# Reading the interface of a DUF6917 minibinder

The starting design is a 79-residue minibinder modelled against a DUF6917 domain-containing protein from Thermotogota. All structures and outcomes here are computed, with no affinity measurements to support them.

Target, possibly one domain of the protein: MKEPYSTGMLKFDPYAKKQPVIGRVVVVLRGRLDNRSLSLIEPHSRALRIGEIHEILMTDEKEAIPGKTVNRVAYIAFVEIVQAGVIVSNDIVRLGDGRQIGRLVGFDETHMPNHQNIVIYSDQLISGEELGLEIGEMIVFEKEG

Starting design: QVEFDEDGGVYRYRGSFETSGGTIEFELRFTKASSDTLPNIRRSVLAFFREELSNLVDPDEFDEAARQIEELFERLRDQ

Structure prediction before any mutation:
């Protein structure tokens, strides 16, 4: 007990292995807006259940974090959740082939209760059709690190 | 200006709408493969159109686009 007593050197594991959350692409989108005024909600996480449909948007705004407004967006896809769990800001977002398409930065609930907007960040603002997404493709949210 | 097509069970909806900031284009591509989730997809797509387009386009253009999307989902349900 005392050997790892340095403050901050030993911590409980605050991130017990988070299971990946997986959505299946059911709609591929193309479109961009420069003035969307999308307000990211303050909470950093959301629990997603199997069968829920959610929208994924991309922004190239580096300031995008929970509580901020983003204006430049590209529309990616609607996904149906096929593996449930919690998605969290800074989750890595990948396609089923392993390619990273962004990092989760927050959520918008403008369309609730119908669906949630999941917002990811990428350096390159491109939409789902331009990414080459296919219907049925998996999108995986997994813990950073 | 709205167009719809079906090819091999894949449905594509394309819209080109005039706004004060210029012409915007949206595309949606989907299949009936998720028929057990089709009502949820319909609801999400209609909410998308309402929130993304209703404030940007002429009301008559929006109403027509919404009607076309509703009609599309009605046909899918009846198949």
């Amino acid at each position: 007990m005392k050997e790892p007593y340095s403050t901050g050197m030993l911590k409980f594991d605050p991130y017990a292995k988070k299971q990946p959350v997986i959505g299946r692409v059911v709609v591929v989108l193309r479109g961009r807006l420069d003035n969307r005024s999308l307000s990211l909600i303050e909470p950093h996480s959301r629990a997603l259940r199997i069968g829920e449909i959610h929208e994924i948007l991309m922004t190239d705004e580096k300031e995008a974090i929970p509580g901020k407004t983003v204006n430049r967006v590209a529309y990616i896809a609607f996904v149906e959740i096929v593996q449930a769990g919690v998605i969290v800001s800074n989750d890595i977002v990948r396609l089923g082939d392993g390619r990273q398409i962004g990092r989760l930065v927050g959520f918008d609930e403008t369309h609730m209760p119908n669906h949630q907007n999941i917002v990811i960040y990428s350096d390159q603002l491109i939409s789902g059709e331009e990414l080459g997404l296919e219907i049925g493709e998996m999108i995986v949210f997994e813990k950073e690190g | 200006q709205v167009e719809f097509d079906e090819d091999g069970g894949v449905y594509r909806y394309r819209g080109s709408f005039e706004t004060s900031g210029g012409t915007i284009e949206f595309e949606l591509r989907f299949t009936k493969a998720s028929s057990d989730t089709l009502p949820n997809i319909r609801r999400s797509v209609l909410a998308f159109f309402r929130e993304e387009l209703s404030n940007l386009v002429d009301p008559d253009e929006f109403d027509e686009a919404a009607r076309q999307i509703e009609e599309l989902f009605e046909r899918l349900r009846d198949q």

The binder's second strand runs alongside a target strand, with backbone hydrogen bonds from binder E27 and R29 to target R30 and V28. Its first helix lies across target I53, Y75 and F78, reaching H111, N114 and H115.

Each variant makes replacements in the template, the best design so far, and is compared with it.

## 1. T31L and E51T

What happens with T31L in the second strand and E51T in the helix?

Prediction: The pair is expected to hurt binding. Binder T31 touches target I135 and binder E51 touches target H111, but the variant cannot be placed reliably. Either replacement could be responsible.

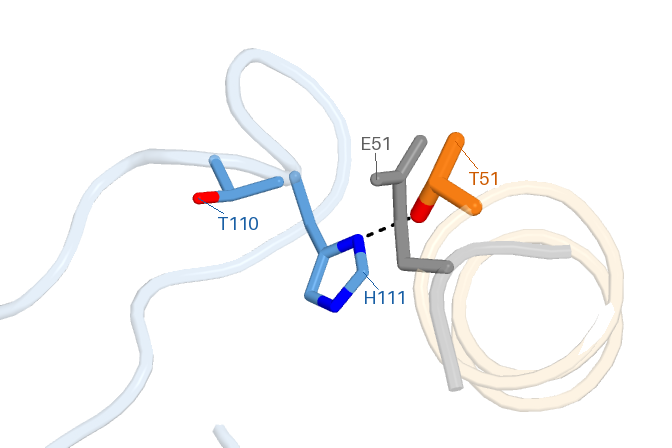
E51T beside target T110 and H111, with the old side chain gray, the new one orange and target residues blue. Throughout, dashed lines are the polar contacts of just the one model drawn; some don't hold up in repeat predictions, and the text doesn't count them.

## 2. F17V

What does F17V do in the first strand?

Prediction: It is predicted to impair binding severely. Binder F17 has no lasting target contact, so the interface does not explain the result. Its ring may support the binder's own fold.

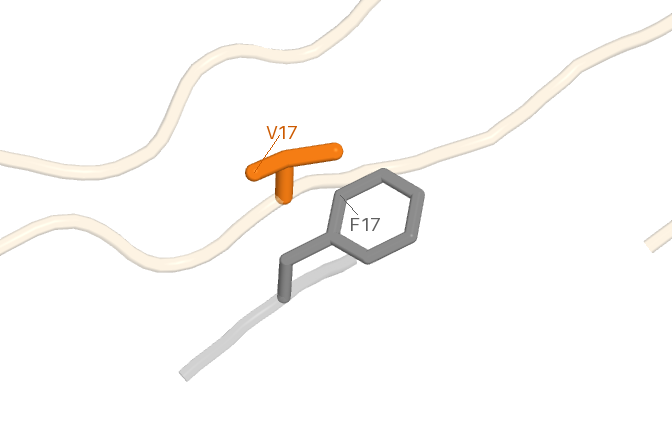
F17V, with no target residue near enough to draw.

## 3. E25I, E27N and N40G

How do E25I and E27N in the second strand fare with N40G in the helix?

Prediction: Binding is expected to suffer. Both glutamates form salt bridges with target R30, while binder N40 meets target I53. The variant has no dependable pose; lost charge pairing or a glycine-loosened helix could contribute.

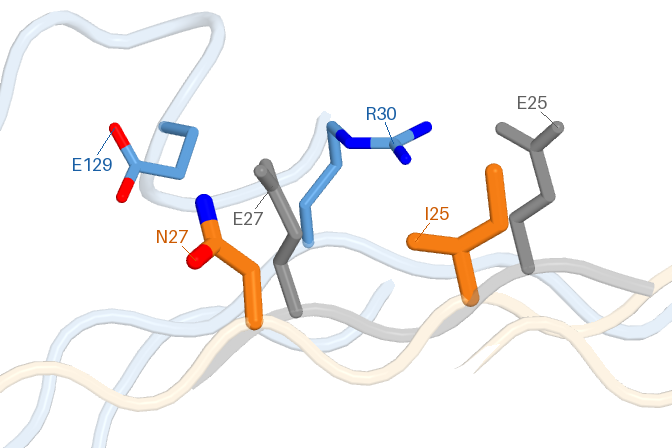
E27N and E25I overlaid on the template's pose, near target R30 and E129.

## 4. R29M, T37F and F48H

What follows from R29M in the strand, T37F in the loop and F48H in the helix?

Prediction: These are expected to hurt binding badly. Binder R29 pairs with target E129, binder T37 touches target E80, and binder F48 rests against target E55, Y75 and F78. Polar histidine may suit that aromatic patch poorly, though no replacement is isolated and the pose is uncertain.

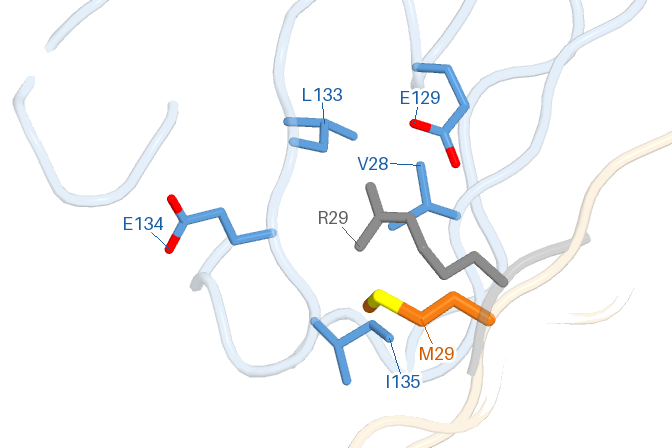
R29M overlaid on the template's pose, near target V28, E129 and I135.

## 5. L28Q and R29H

What if adjacent strand positions take L28Q and R29H?

Prediction: A large loss of binding is predicted. Binder L28 nestles against target V27 and L29, and binder R29 lies along target V28. No reliable arrangement emerges. Polar glutamine between hydrophobic neighbours is a plausible cost, but histidine may share the blame.

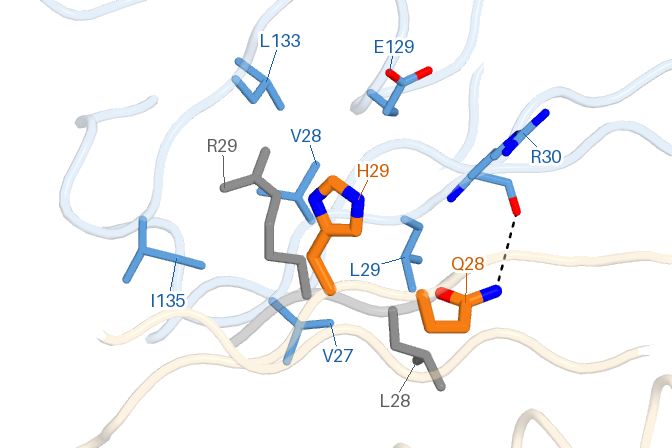
R29H and L28Q near target V27, V28, L29 and E129.

## 6. D7E, G15V and E51D

How does helix replacement E51D perform with D7E in a loop and G15V in the first strand?

Prediction: Binding is expected to stay about level. Binder positions 7 and 15 make no sustained target contact before or after. Binder D51 adds contact with target T110 and a hydrogen bond to target H111, which also bonds to binder A47's backbone. These additions bring no net gain.

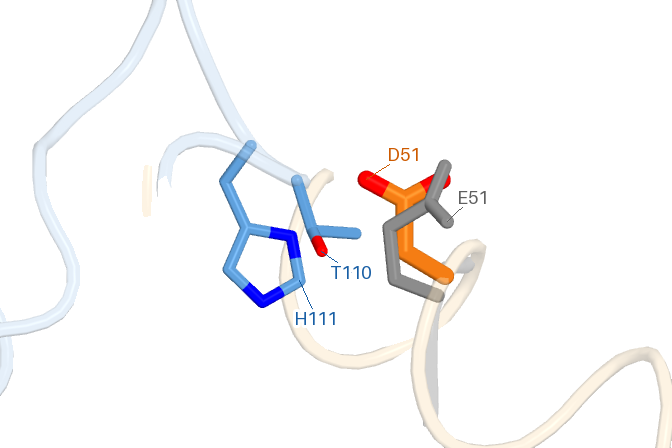
E51D beside target T110 and H111.

## 7. S44G

What is the effect of S44G within the helix?

Prediction: This replacement is predicted to impair binding. Binder S44 fits against target F78 and H115, whereas the glycine variant has no trustworthy placement. Removing the side chain probably sacrifices that fit and makes the helix more flexible.

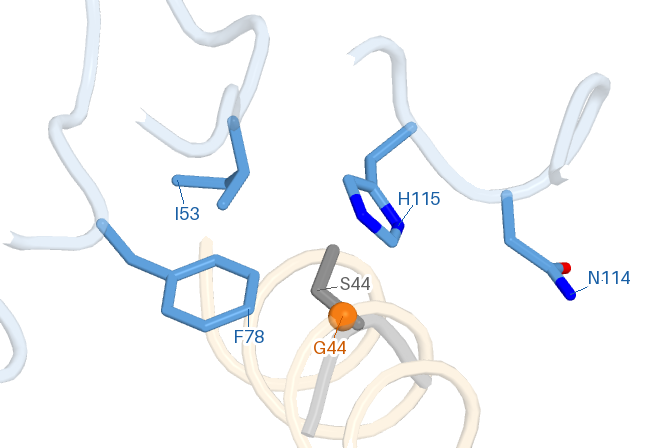
S44G among target I53, F78, N114 and H115.

## 8. E51K

What does the charge reversal E51K do?

Prediction: Little change in binding is expected. Lysine touches target H111 as glutamate does, although binder T37 loses target E80 and binder V45 loses target F78. Position 51 apparently does not require a negative charge.

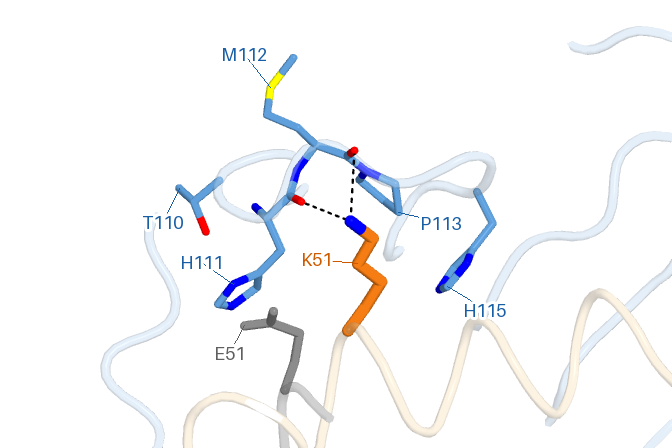
E51K near target T110, H111 and H115.

## 9. R29K, E52D and L56F

How does strand replacement R29K combine with E52D and L56F?

Prediction: The set is predicted to leave binding much the same. Binder K29 keeps the backbone bond to target V28 but loses arginine's links to target E129 and L133. Binder D52 retains the salt bridge to target R36, exchanging target Y75 for H111. Binder F56 reaches target L33, N35 and R36, where leucine only grazes L33. Gains and losses may cancel.

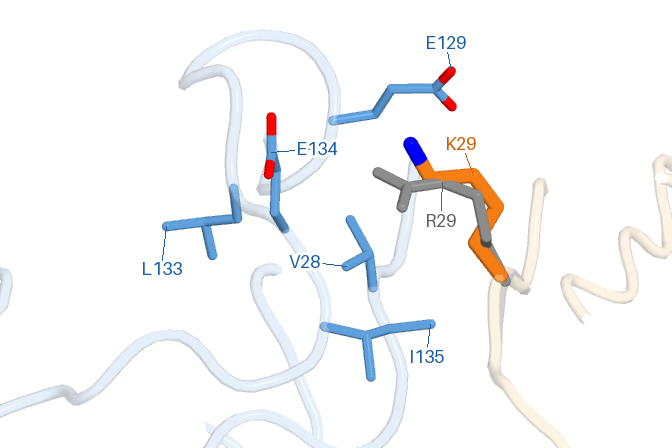
R29K near target V28, E129 and L133.

## 10. E27K and R29K

What happens with two strand lysines, E27K and R29K?

Prediction: Binding is expected to hold roughly steady. Binder K27 exchanges glutamate's salt bridge to target R30 for one to target E129, while sitting near R30's like charge. Binder K29 gives up target E129 and touches I135; binder V45 loses target F78. Both backbone bonds survive, suggesting that strand pairing tolerates rearranged charges.

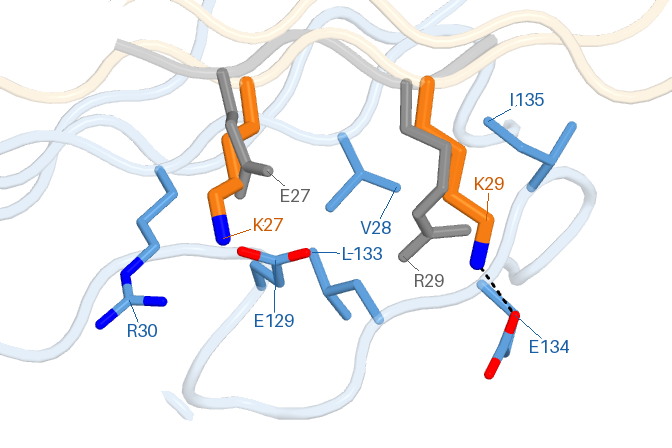
R29K and E27K near target V28, R30, E129 and I135.

## 11. V45G, A47K and E52V

How does the helix respond to V45G, A47K and E52V?

Prediction: Together they are predicted to impair binding greatly. Binder V45 touches target F78, binder A47 meets target N114, and binder E52 bonds to target R36 and Y75. The variant's position is unresolved. Valine cannot supply those polar bonds, and glycine may weaken the helix.

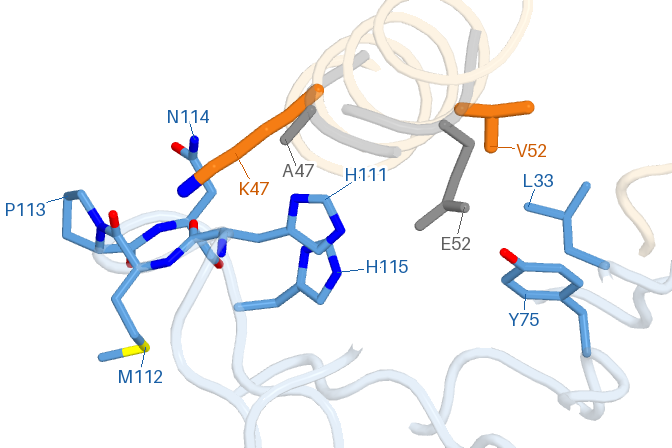
E52V and A47K overlaid on the template's pose, near target Y75, H111 and N114.

## 12. F26Y and A47H

What comes of F26Y in the strand and A47H in the helix?

Prediction: The combination is expected to hurt binding. Binder F26 lies against target Y75, and binder A47 against target N114. Either larger, more polar side chain might fit poorly, but without a credible pose the cause remains open.

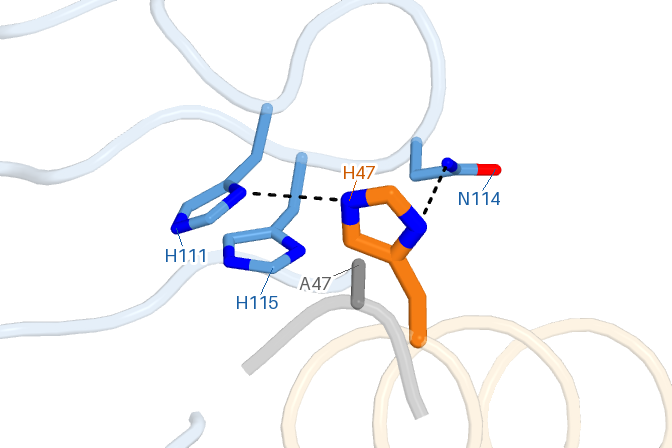
A47H near target H111, N114 and H115.

## 13. F26E

What does F26E do by itself?

Prediction: A steep decline in binding is predicted. The binder loses the ring that meets target Y75, and no convincing complex forms in the model. This site probably needs a nonpolar surface and pays heavily for burying a charge.

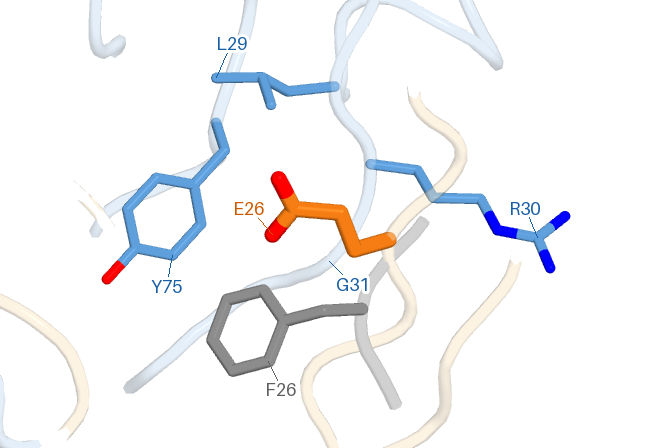
F26E near target L29, R30, G31 and Y75.

## 14. E27Q, F30H and R43G

How do strand replacements E27Q and F30H fare with R43G in the helix?

Prediction: They are expected to hurt binding sharply. Binder E27 pairs with target R30, binder F30 touches target V27, and binder R43 meets target N114. The variant's placement is doubtful. Since variant 10 tolerates losing E27's salt bridge, the other replacements are plausible suspects.

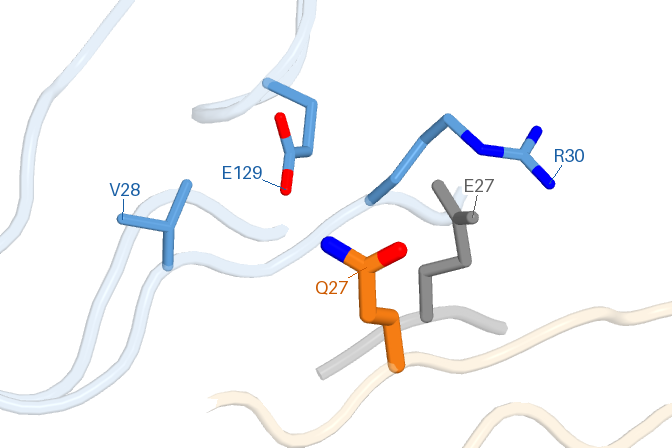
E27Q overlaid on the template's pose, near target V28, R30 and E129.

## 15. A33Q and E51D

What results from A33Q in the loop alongside E51D?

Prediction: This pair is predicted to improve binding. Binder Q33 brushes target I135, where alanine has no regular contact. Binder D51 again adds target T110 and a hydrogen bond to target H111. Because E51D also appears in the neutral variant 6, it cannot take sole credit. Both replacements enter the template.

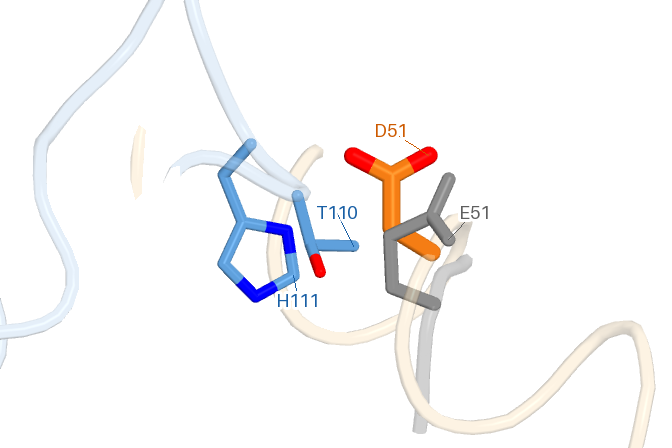
E51D next to target T110 and H111.

## 16. T31W and F48T

What if the strand takes T31W and the helix F48T?

Prediction: Binding is expected to suffer greatly. Binder T31 adjoins target I135, and binder F48 covers target E55, Y75 and F78. No reliable pose remains. Tryptophan may crowd its site, or threonine may leave the aromatic patch underfilled.

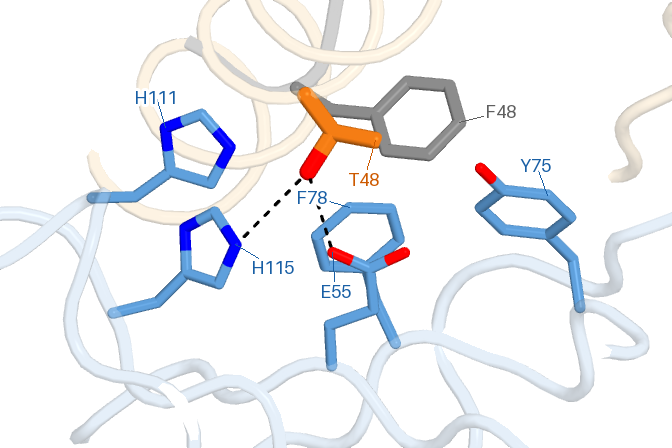
F48T near target E55, Y75 and F78.

## 17. R29L, F48L and E52D

How does R29L in the strand combine with F48L and E52D in the helix?

Prediction: The three are expected to help binding. Binder L29 gives up arginine's bonds to target E129, E134 and L133, but keeps the V28 backbone bond and lies against target V28 and I135. Binder L48 preserves phenylalanine's contacts. Binder D52 keeps its bonds to target R36 and Y75 while losing H111, and binder I41 gains target I53.

Closer nonpolar fit may explain the gain, though no replacement is isolated. All three join the template.

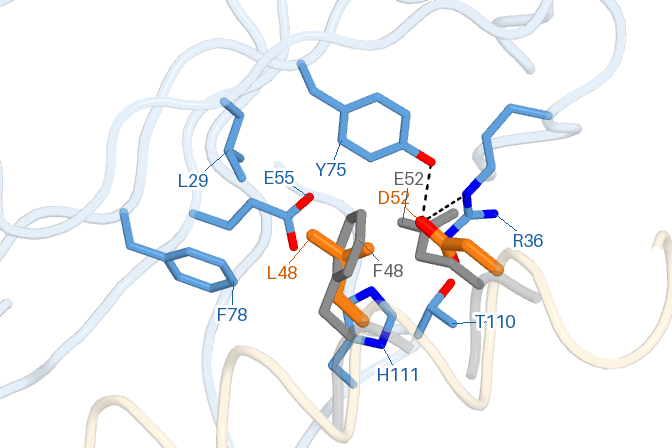
E52D and F48L near target R36, E55, Y75 and F78.

## 18. T37K

What does T37K do in the loop?

Prediction: It is predicted to improve binding. Threonine only skims target I53 and E80, whereas lysine rests against target G51. Binder S35 gains a hydrogen bond to target E80, and binder S44 loses one to target H115. Lysine forms no salt bridge, so the benefit may come from a resettled loop. The template adopts T37K.

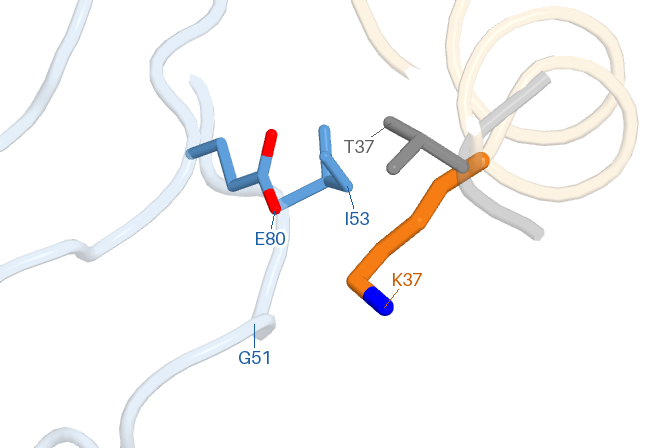
T37K near target G51, I53 and E80.

## 19. F26W, E27R and A47V

What follows from F26W and E27R in the strand with A47V in the helix?

Prediction: These are predicted to impair binding severely. Binder F26 fits against target L29, G31 and Y75, binder E27 pairs with target R30, and binder A47 lightly meets target H111, N114 and H115. The variant cannot be positioned reliably. Crowding is possible, while charge reversal alone is a weak explanation given variant 10.

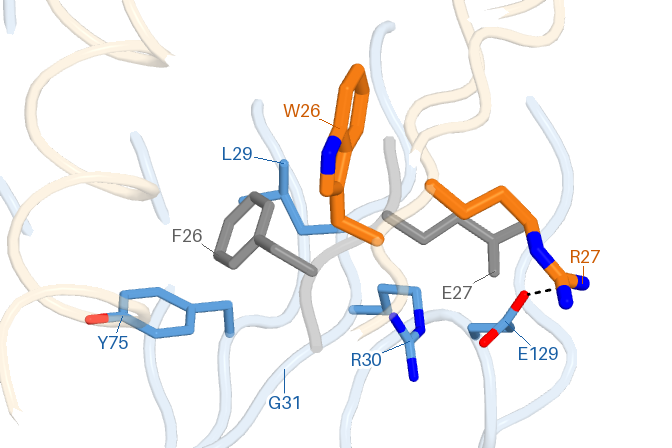
E27R and F26W near target L29, R30, Y75 and E129.

## The final design

Variant 18 is the best overall, carrying R29L, A33Q, T37K, F48L, E51D and E52D. It is predicted to bind far better than the starting design, with a confidently modelled interface.

Final design: QVEFDEDGGVYRYRGSFETSGGTIEFELLFTKQSSDKLPNIRRSVLALFRDDLSNLVDPDEFDEAARQIEELFERLRDQ

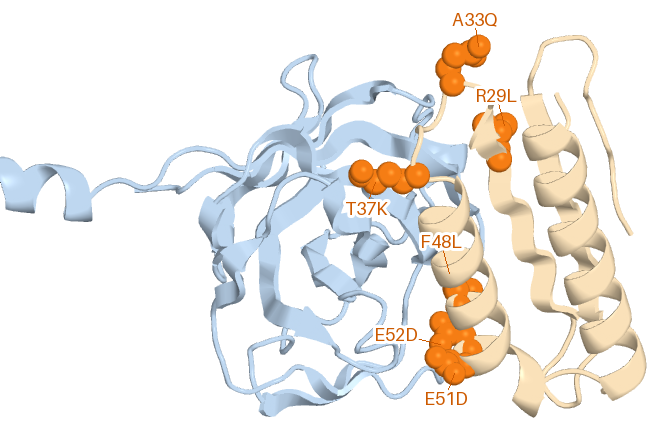
The final complex, with the target pale blue, the binder pale orange and side chains that differ from the start as orange spheres.

## What this target wants

The predictions favor a paired strand, with binder positions 27 and 29 bonded through their backbones to target R30 and V28. Phenylalanine suits binder position 26, beside target Y75, and leucine suits 29, beside target V28 and I135. Binder glutamates 25 and 27 complement target R30, although the charge at 27 is negotiable.

Along the binder's helix, they favor serine at 44 and hydrophobic side chains at 41, 45 and 48, over target I53, Y75 and F78. Aspartates at binder positions 51 and 52 reach target H111 and R36 respectively, though their benefit appears only in combinations. Lysine is favored at binder loop position 37.

The clearest binder replacements to avoid are F26E, S44G and F17V, the last despite lying away from the interface. Grouped replacements also caution, less firmly, against polar residues at 28, 30 and 48, larger ones at 26, 31 and 47, and other glycines in the helix.